Client: How does a small helical binder hold on to a surface crowded with negative charge, where acidic side chains lie beside nonpolar ones and water competes for every polar group? The target is small ribosomal subunit protein bS6 from a Gemmatimonadota bacterium.

Target sequence: MSEPANNLRSMHVRSYETVVIIDSKLEEAPLEEEISAIEGLIASNQGEVLDTERWGSRKLSYEINDAHQGNFTLIRFDGEPALVDVLDRSFKLNGRVLRHMTKRVRKHPAHVYEKAEQAEKTEQADKAEQADKKTGAEA

Starting minibinder, 81 residues: MAEELKRQIRVMLRAVDNAPKFSPEFKRDMKERYRKYMLRIKKVQASGYSSALKASILNIVRASLRARNRRFNSYKESVSQ

This is the structural model for those sequences.
């Protein structure tokens, strides 16, 4: 069997998604601060934030601590399994987090590719093609 | 900070394209992740957030880029053998 990886940190990297439901009473700036703090915790624990999707304020199908709505946010990240425990503790201590669910994923969902392709088309259409005419003239 | 990070991402995207020993699947995965960082930076730049909040988010992107760049360098070394 291989030795434990003490300087091969990326060998234990896993892909995760977390859905976090935050108190909808927060305005835009405090909400972004909460989301940014989660992303910062991931990054400071050698994780890699890949995507953050804001799903917006949605009604809850049942009451949670007198809350009738919550702001749903999906964060995709890579990291070591221990990072999940760090996030779970942080969510439990944060009274503004109504609910959370973190799961491991095997690979990227299809819509991630669609968003990347769309951004590439826009960037190419705007200016990349003008810069590339130099390359085409003299390879 | 944002323009510096964008420039670094463009350099990395070109480096991925020019790596002859990377499999097509690996190239796609690497480029996809760098493009996501570019989109994040552009969204932050277009936001109405305070300068302090923008800087905080951009520092998160910088840290994630460092992690991605280490993975790129590790793979490049492994296939050059």

Consultant: Burying a charge costs its surrounding water, so each contact has to repay that loss. All the structures and binding effects we discuss are computed, not measured. The starting design has no reliably predicted placement on the target, and each candidate is compared with the best design so far.

Client: What do Ser56His and Ser64His do together in the binder's third helix?

Consultant: The pair is predicted to be neutral. Two small hydroxyl side chains become larger imidazole rings, but the binder's placement stays uncertain, leaving no contacts to interpret. Neither change is kept.

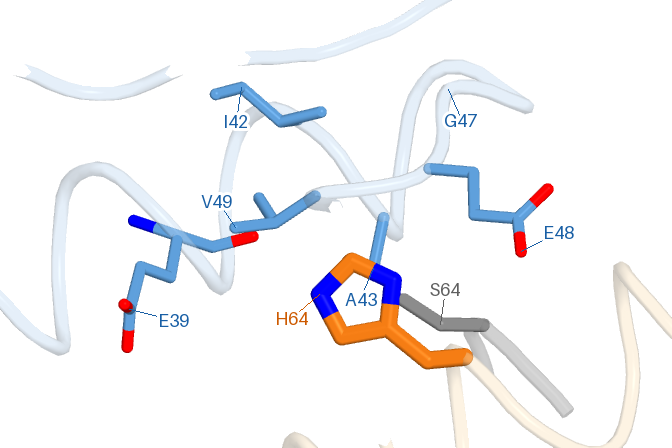
Ser64His near target Glu39, Ala43 and Glu48, with the old side chain gray, the new one orange and target residues blue. These views use one predicted model apiece and draw its polar contacts as dashes; the text follows the consensus of the predictions, so the two can differ.

Client: And Glu32Met, in the second helix?

Consultant: This is also predicted to be neutral. The flexible, nonpolar methionine rests against target Tyr113, whereas the glutamate had no dependable placement. That contact brings no clear advantage here, so the starting design stays.

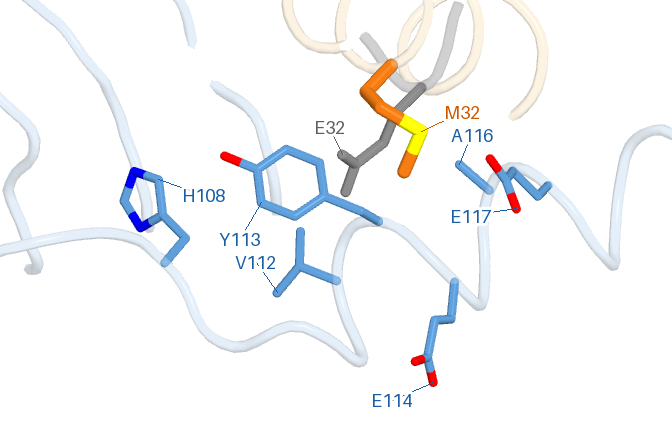
Glu32Met beside target Val112, Tyr113 and Ala116.

Client: What about Arg35Gly in the second helix with Arg68Glu in the third?

Consultant: This candidate comes out behind in the prediction. Neither version docks convincingly, so contacts cannot explain why. Glycine tends to loosen helices, and both changes make the binder less positive against an acidic target; either effect could contribute.

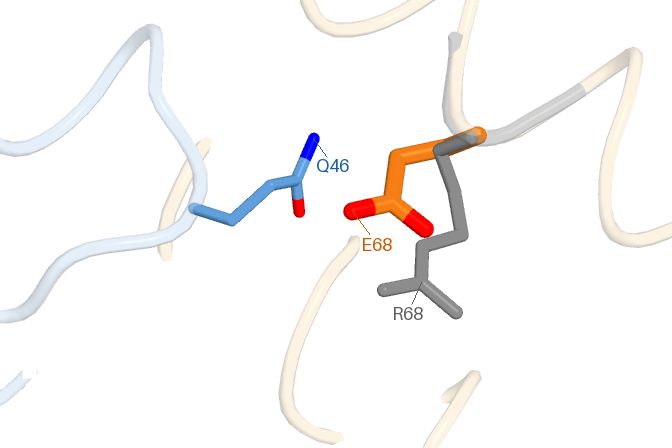
Arg68Glu near target Gln46, with the old binder laid onto the new pose.

Client: Suppose Arg68Glu is paired with Glu32Asn.

Consultant: That combination is predicted to be harmful. The second helix trades an acid for a neutral amide while the third gains an acid. With no trustworthy interface before or after, I cannot divide the effect between them.

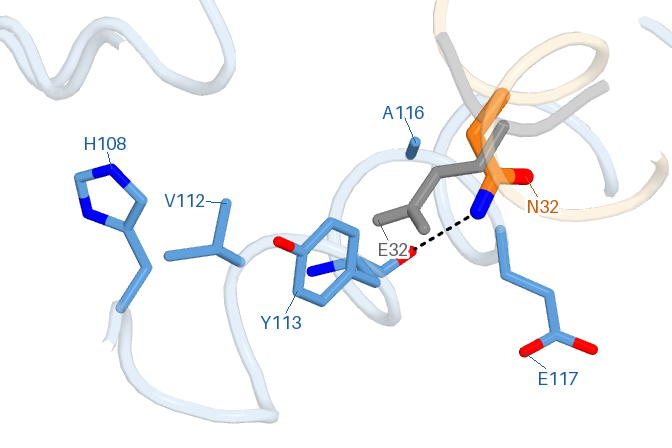
Glu32Asn with target His108, Val112 and Tyr113.

Client: And Arg68Glu with Arg40Lys, in the second helix?

Consultant: It is disfavored by the calculation, again without a settled placement. Lysine preserves the charge at binder position 40, so suspicion falls on the charge reversal shared by these three candidates. That remains an inference, since none contains Arg68Glu alone.

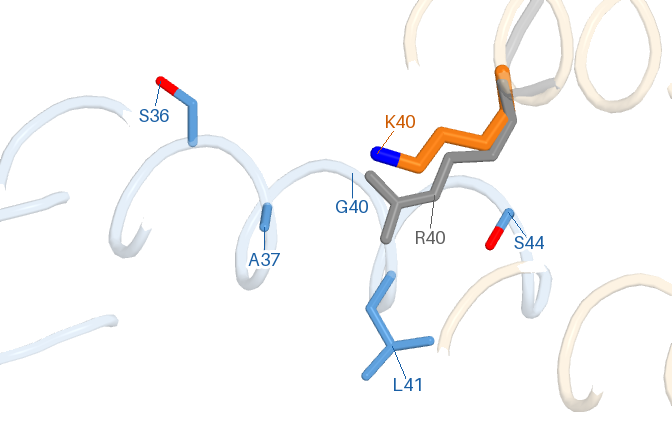
Arg40Lys near target Ser36, Ala37 and Gly40, with the old binder superimposed on the new pose.

Client: How do Arg40Ala and Arg71Ile fare?

Consultant: Together they are predicted to be deleterious. Arginines in the binder's second and third helices become nonpolar, possibly reducing attraction to the target, though there are no reliable contacts to support this. The starting design remains the best design so far.

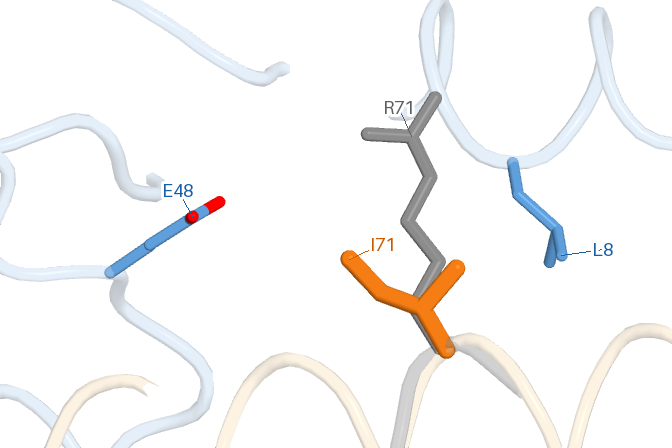
Arg71Ile with target Leu8 and Glu48, the old binder overlaid on the new pose.

Client: What does Lys36Leu do by itself?

Consultant: It is predicted to be harmless, with no clear gain. Leucine suits a helix and gives the second helix more nonpolar surface, but the binder still finds no definite position. This candidate is set aside.

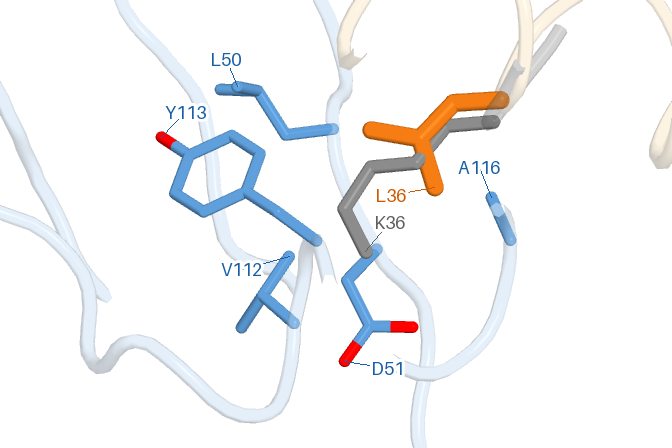
Lys36Leu near target Leu50, Val112 and Tyr113.

Client: What if Lys36Leu comes with Arg68Ala?

Consultant: That pair comes out far ahead in the prediction and becomes the best design so far. An uncertain placement gives way to a defined one: binder Leu36 nestles against target Leu50, Val112, Tyr113 and Ala116, a nonpolar patch well suited to leucine. Binder Ala68 only grazes target Glu48.

Since Lys36Leu alone is neutral, Arg68Ala makes the difference in this setting, although we cannot tell whether it needs the leucine. Perhaps alanine fits where arginine is too bulky and glutamate would be repelled.

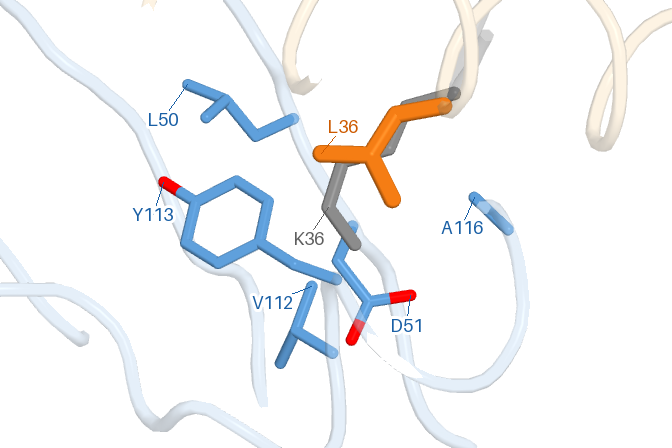
Lys36Leu among target Leu50, Val112, Tyr113 and Ala116.

Client: On that background, what about Tyr37Lys in the second helix?

Consultant: It is predicted to be beneficial and is carried forward. The tyrosine lies against target Glu48 and hydrogen-bonds to it; lysine keeps the packing and forms a salt bridge, plausibly a better match for a carboxylate.

Elsewhere, binder Glu32 gains a hydrogen bond to the backbone of target Tyr113, and binder Leu53 and Ile60 meet target Glu33 and Gly40, respectively. Binder Leu36 loses target Leu50, and binder Leu39 loses target Ala116, so the effect may extend beyond one bridge.

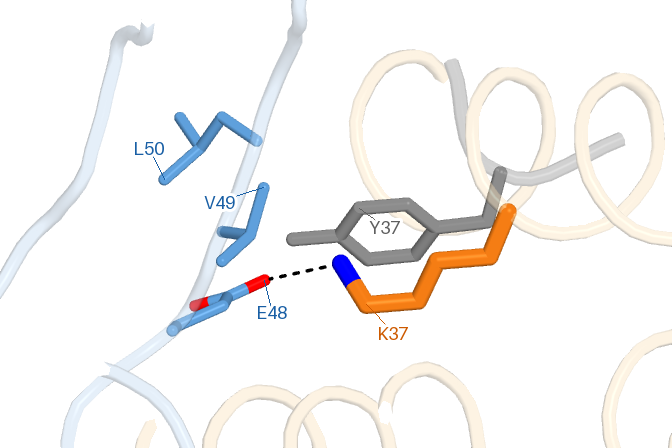
Tyr37Lys beside target Glu48, Val49 and Leu50.

Client: What happens with Leu53Glu and Ala67Leu, both in the third helix?

Consultant: They are predicted to be very harmful and are dropped. Beforehand, binder Leu53 lies against target Glu32 and Glu33, and binder Ala67 against target Glu48; afterward, the binder has no dependable placement. An acid facing two acids could be repelled, and leucine could overfill alanine's space, but the pair does not separate these explanations.

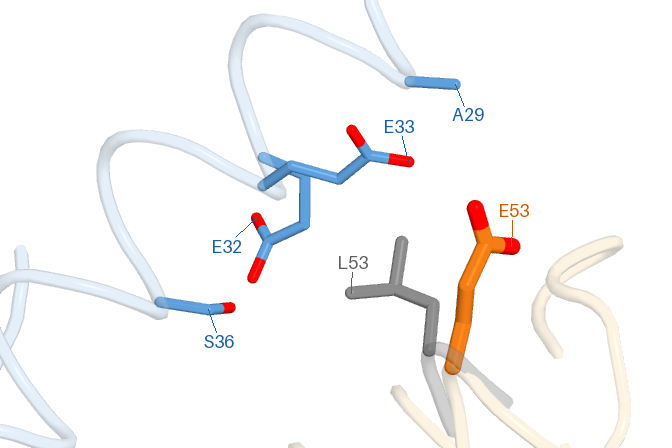
Leu53Glu near target Glu32 and Glu33, with the variant laid onto the earlier design's pose.

Client: And Ser56Met, on the same helix?

Consultant: The change is predicted to be neutral and is not kept. Serine has no consistent partner, while methionine reaches target Ser36 and Ala37. Binder Leu36 also gains contact with target Tyr113, but binder Glu32 loses its hydrogen bond to that residue's backbone. Added contact need not improve a design.

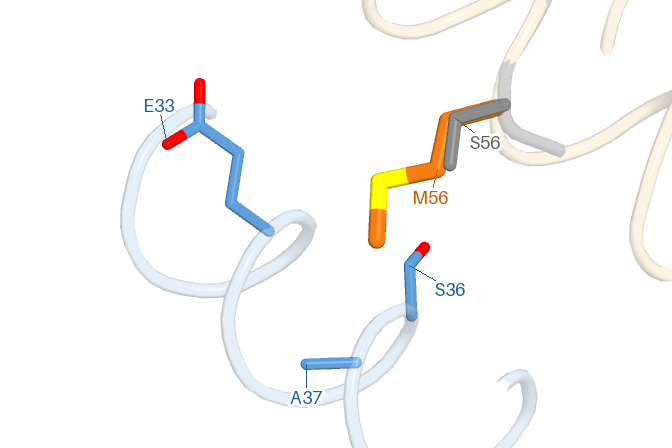
Ser56Met with target Glu33, Ser36 and Ala37.

Client: What does Lys37Met do?

Consultant: It is strongly disfavored by the calculation, so lysine stays. The salt bridge to target Glu48 goes, along with any reliable placement. Methionine has similar reach but lacks both lysine's charge and tyrosine's hydrogen-bond donor. Together, the three variants suggest that this position needs a polar partner for the acid, preferably a positive one.

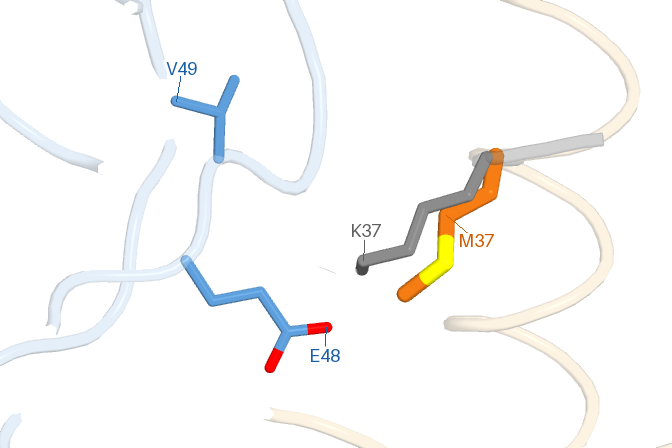
Lys37Met next to target Glu48 and Val49.

Client: How about Leu53Phe?

Consultant: It comes out about level in the prediction, and leucine is retained. The ring keeps leucine's contacts with target Glu32 and Glu33 and adds target Ser36. However, binder Arg40 loses its salt bridge to target Glu32, and hydrogen bonds disappear from binder Tyr49 to target Glu28 and from binder Glu32 to target Tyr113. The gains and losses may cancel.

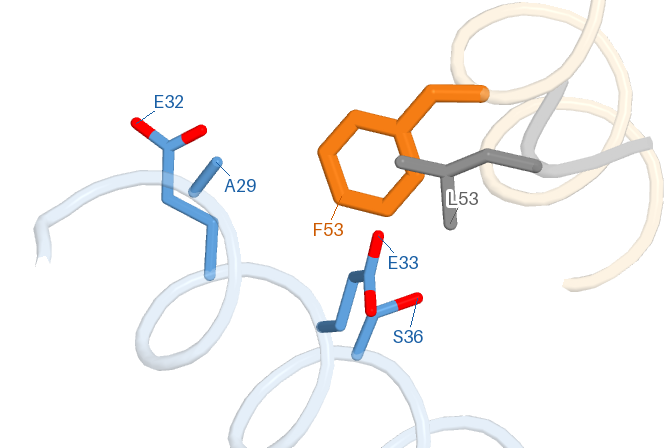
Leu53Phe alongside target Glu32, Glu33 and Ser36.

Client: What about Arg33Tyr in the second helix?

Consultant: That is predicted to be deleterious and is not adopted. Arginine bridges to target Glu48 and Asp78 while resting on target Leu50. Tyrosine keeps the Leu50 contact, touches target Asp51 and hydrogen-bonds to the backbone of target His108, but forms neither salt bridge.

The whole binder shifts too. Among other rearrangements, binder Lys43 gains a bridge to target Glu28, while binder Arg35 loses one to target Glu120. The new contacts apparently fail to repay the old.

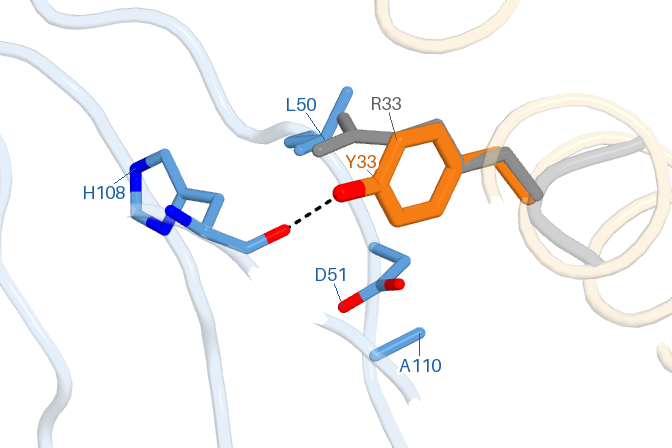
Arg33Tyr near target Leu50, Asp51 and His108, with the old binder laid onto the new pose.

Client: What does Glu32Met do in the best design so far?

Consultant: Here it is predicted to be helpful, and it is kept. The glutamate touches target Val112 and Tyr113 and hydrogen-bonds to the latter's backbone. Methionine gives up that bond but spreads across target Leu50, Val112, Tyr113 and Ala116, probably covering the patch without the cost of burying a charge. Binder Asp29 gains a hydrogen bond to target Tyr113 and binder Arg35 meets target Ala116, although binder Lys43 now approaches the like-charged target Lys115.

The same change is neutral in the starting design, which suggests that it pays only when other contacts hold the helix in place.

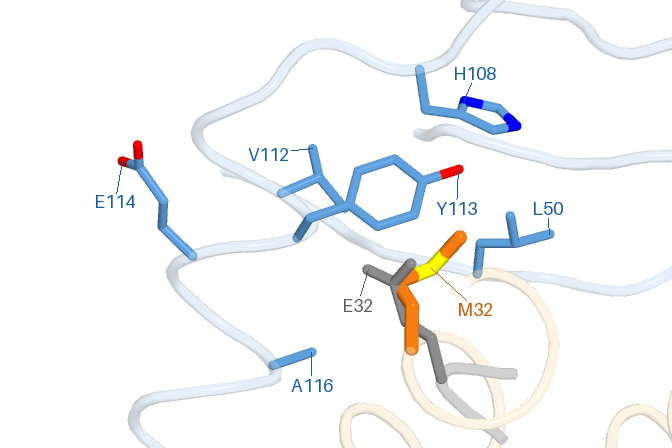
Glu32Met among target Leu50, Val112, Tyr113 and Ala116.

Client: And Arg33Met?

Consultant: This candidate comes out far behind in the prediction, so arginine stays. Methionine still rests on target Leu50 but cannot bridge to target Glu48 and Asp78. Binder Arg71 picks up Asp78, while binder Ala63 and Arg70 lose their contacts with target Ala43 and Gln46, respectively. Both uncharged replacements preserve the Leu50 contact yet fall behind, pointing to charge as the likely requirement.

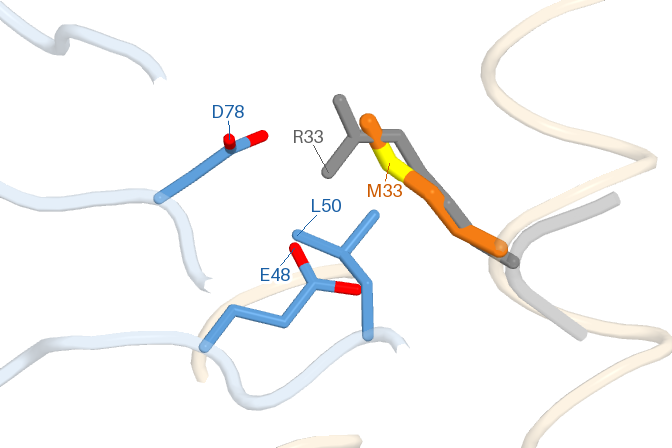
Arg33Met with target Glu48, Leu50 and Asp78.

Client: What about Val11Thr in the first helix, together with Met32Phe?

Consultant: The pair is predicted to be neutral and is not carried forward. Binder position 11 has no consistent target contact either way. Phenylalanine keeps target Val112 and Tyr113, trading Leu50 and Ala116 for His108. Binder Arg28 and Asp29 lose touch with target Tyr113, while binder Lys43 no longer sits close to target Lys115. A ring seems tolerated, though its effect is not isolated.

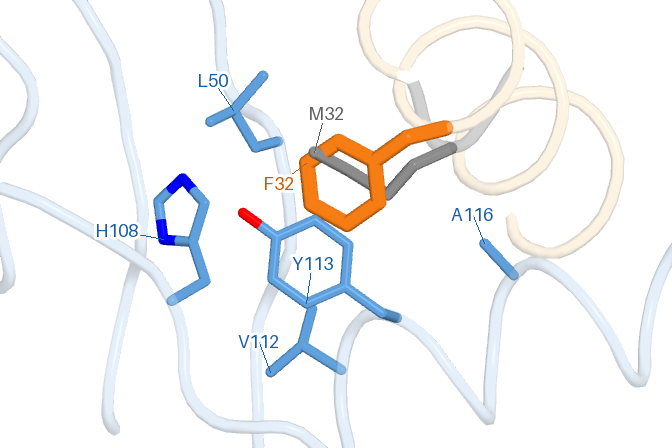
Met32Phe near target His108, Val112 and Tyr113.

Client: Which design is best overall?

Consultant: The one carrying Glu32Met, Lys36Leu, Tyr37Lys and Arg68Ala. It comes out far ahead of the starting design in the prediction, with a confidently modelled interface.

Its sequence: MAEELKRQIRVMLRAVDNAPKFSPEFKRDMKMRYRLKMLRIKKVQASGYSSALKASILNIVRASLRAANRRFNSYKESVSQ

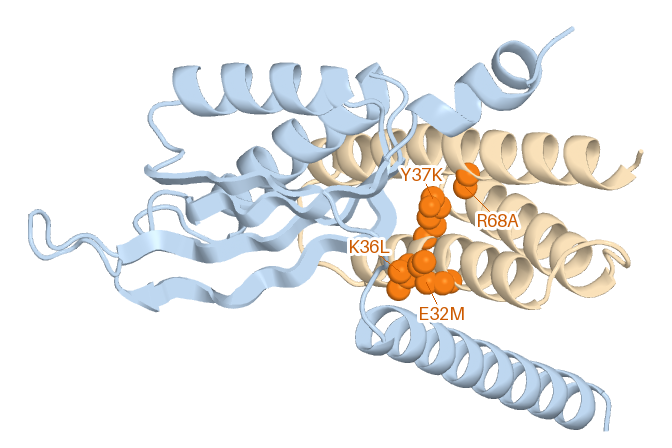
The whole final complex, with the target pale blue, the binder pale orange and side chains that differ from the start as orange spheres.

Client: So what does this target want from a binder?

Consultant: The predictions favor a nonpolar center bordered by positive charges. On the binder's second helix, Met32 and Leu36 cover the target patch around Leu50, Val112, Tyr113 and Ala116. Binder Arg33 pairs with target Glu48 and Asp78, and binder Lys37 with Glu48. Binder Arg10, Arg35, Arg40 and Lys42 form further salt bridges, though no candidate isolates their worth.

Along the binder's third helix, Leu53, Ile57 and Ile60 lie against a target helix, with phenylalanine tolerated at 53. Near target Glu48, the favored designs have small alanines at binder positions 67 and 68.

The predictions argue most directly against removing the positive charge at binder position 33 or 37. Paired changes also caution against acids at 53 or 68 and bulk at 67. Enlarging a side chain just to touch more of the target brings no predicted gain at 53 or 56, where new packing comes with the loss of polar contacts elsewhere.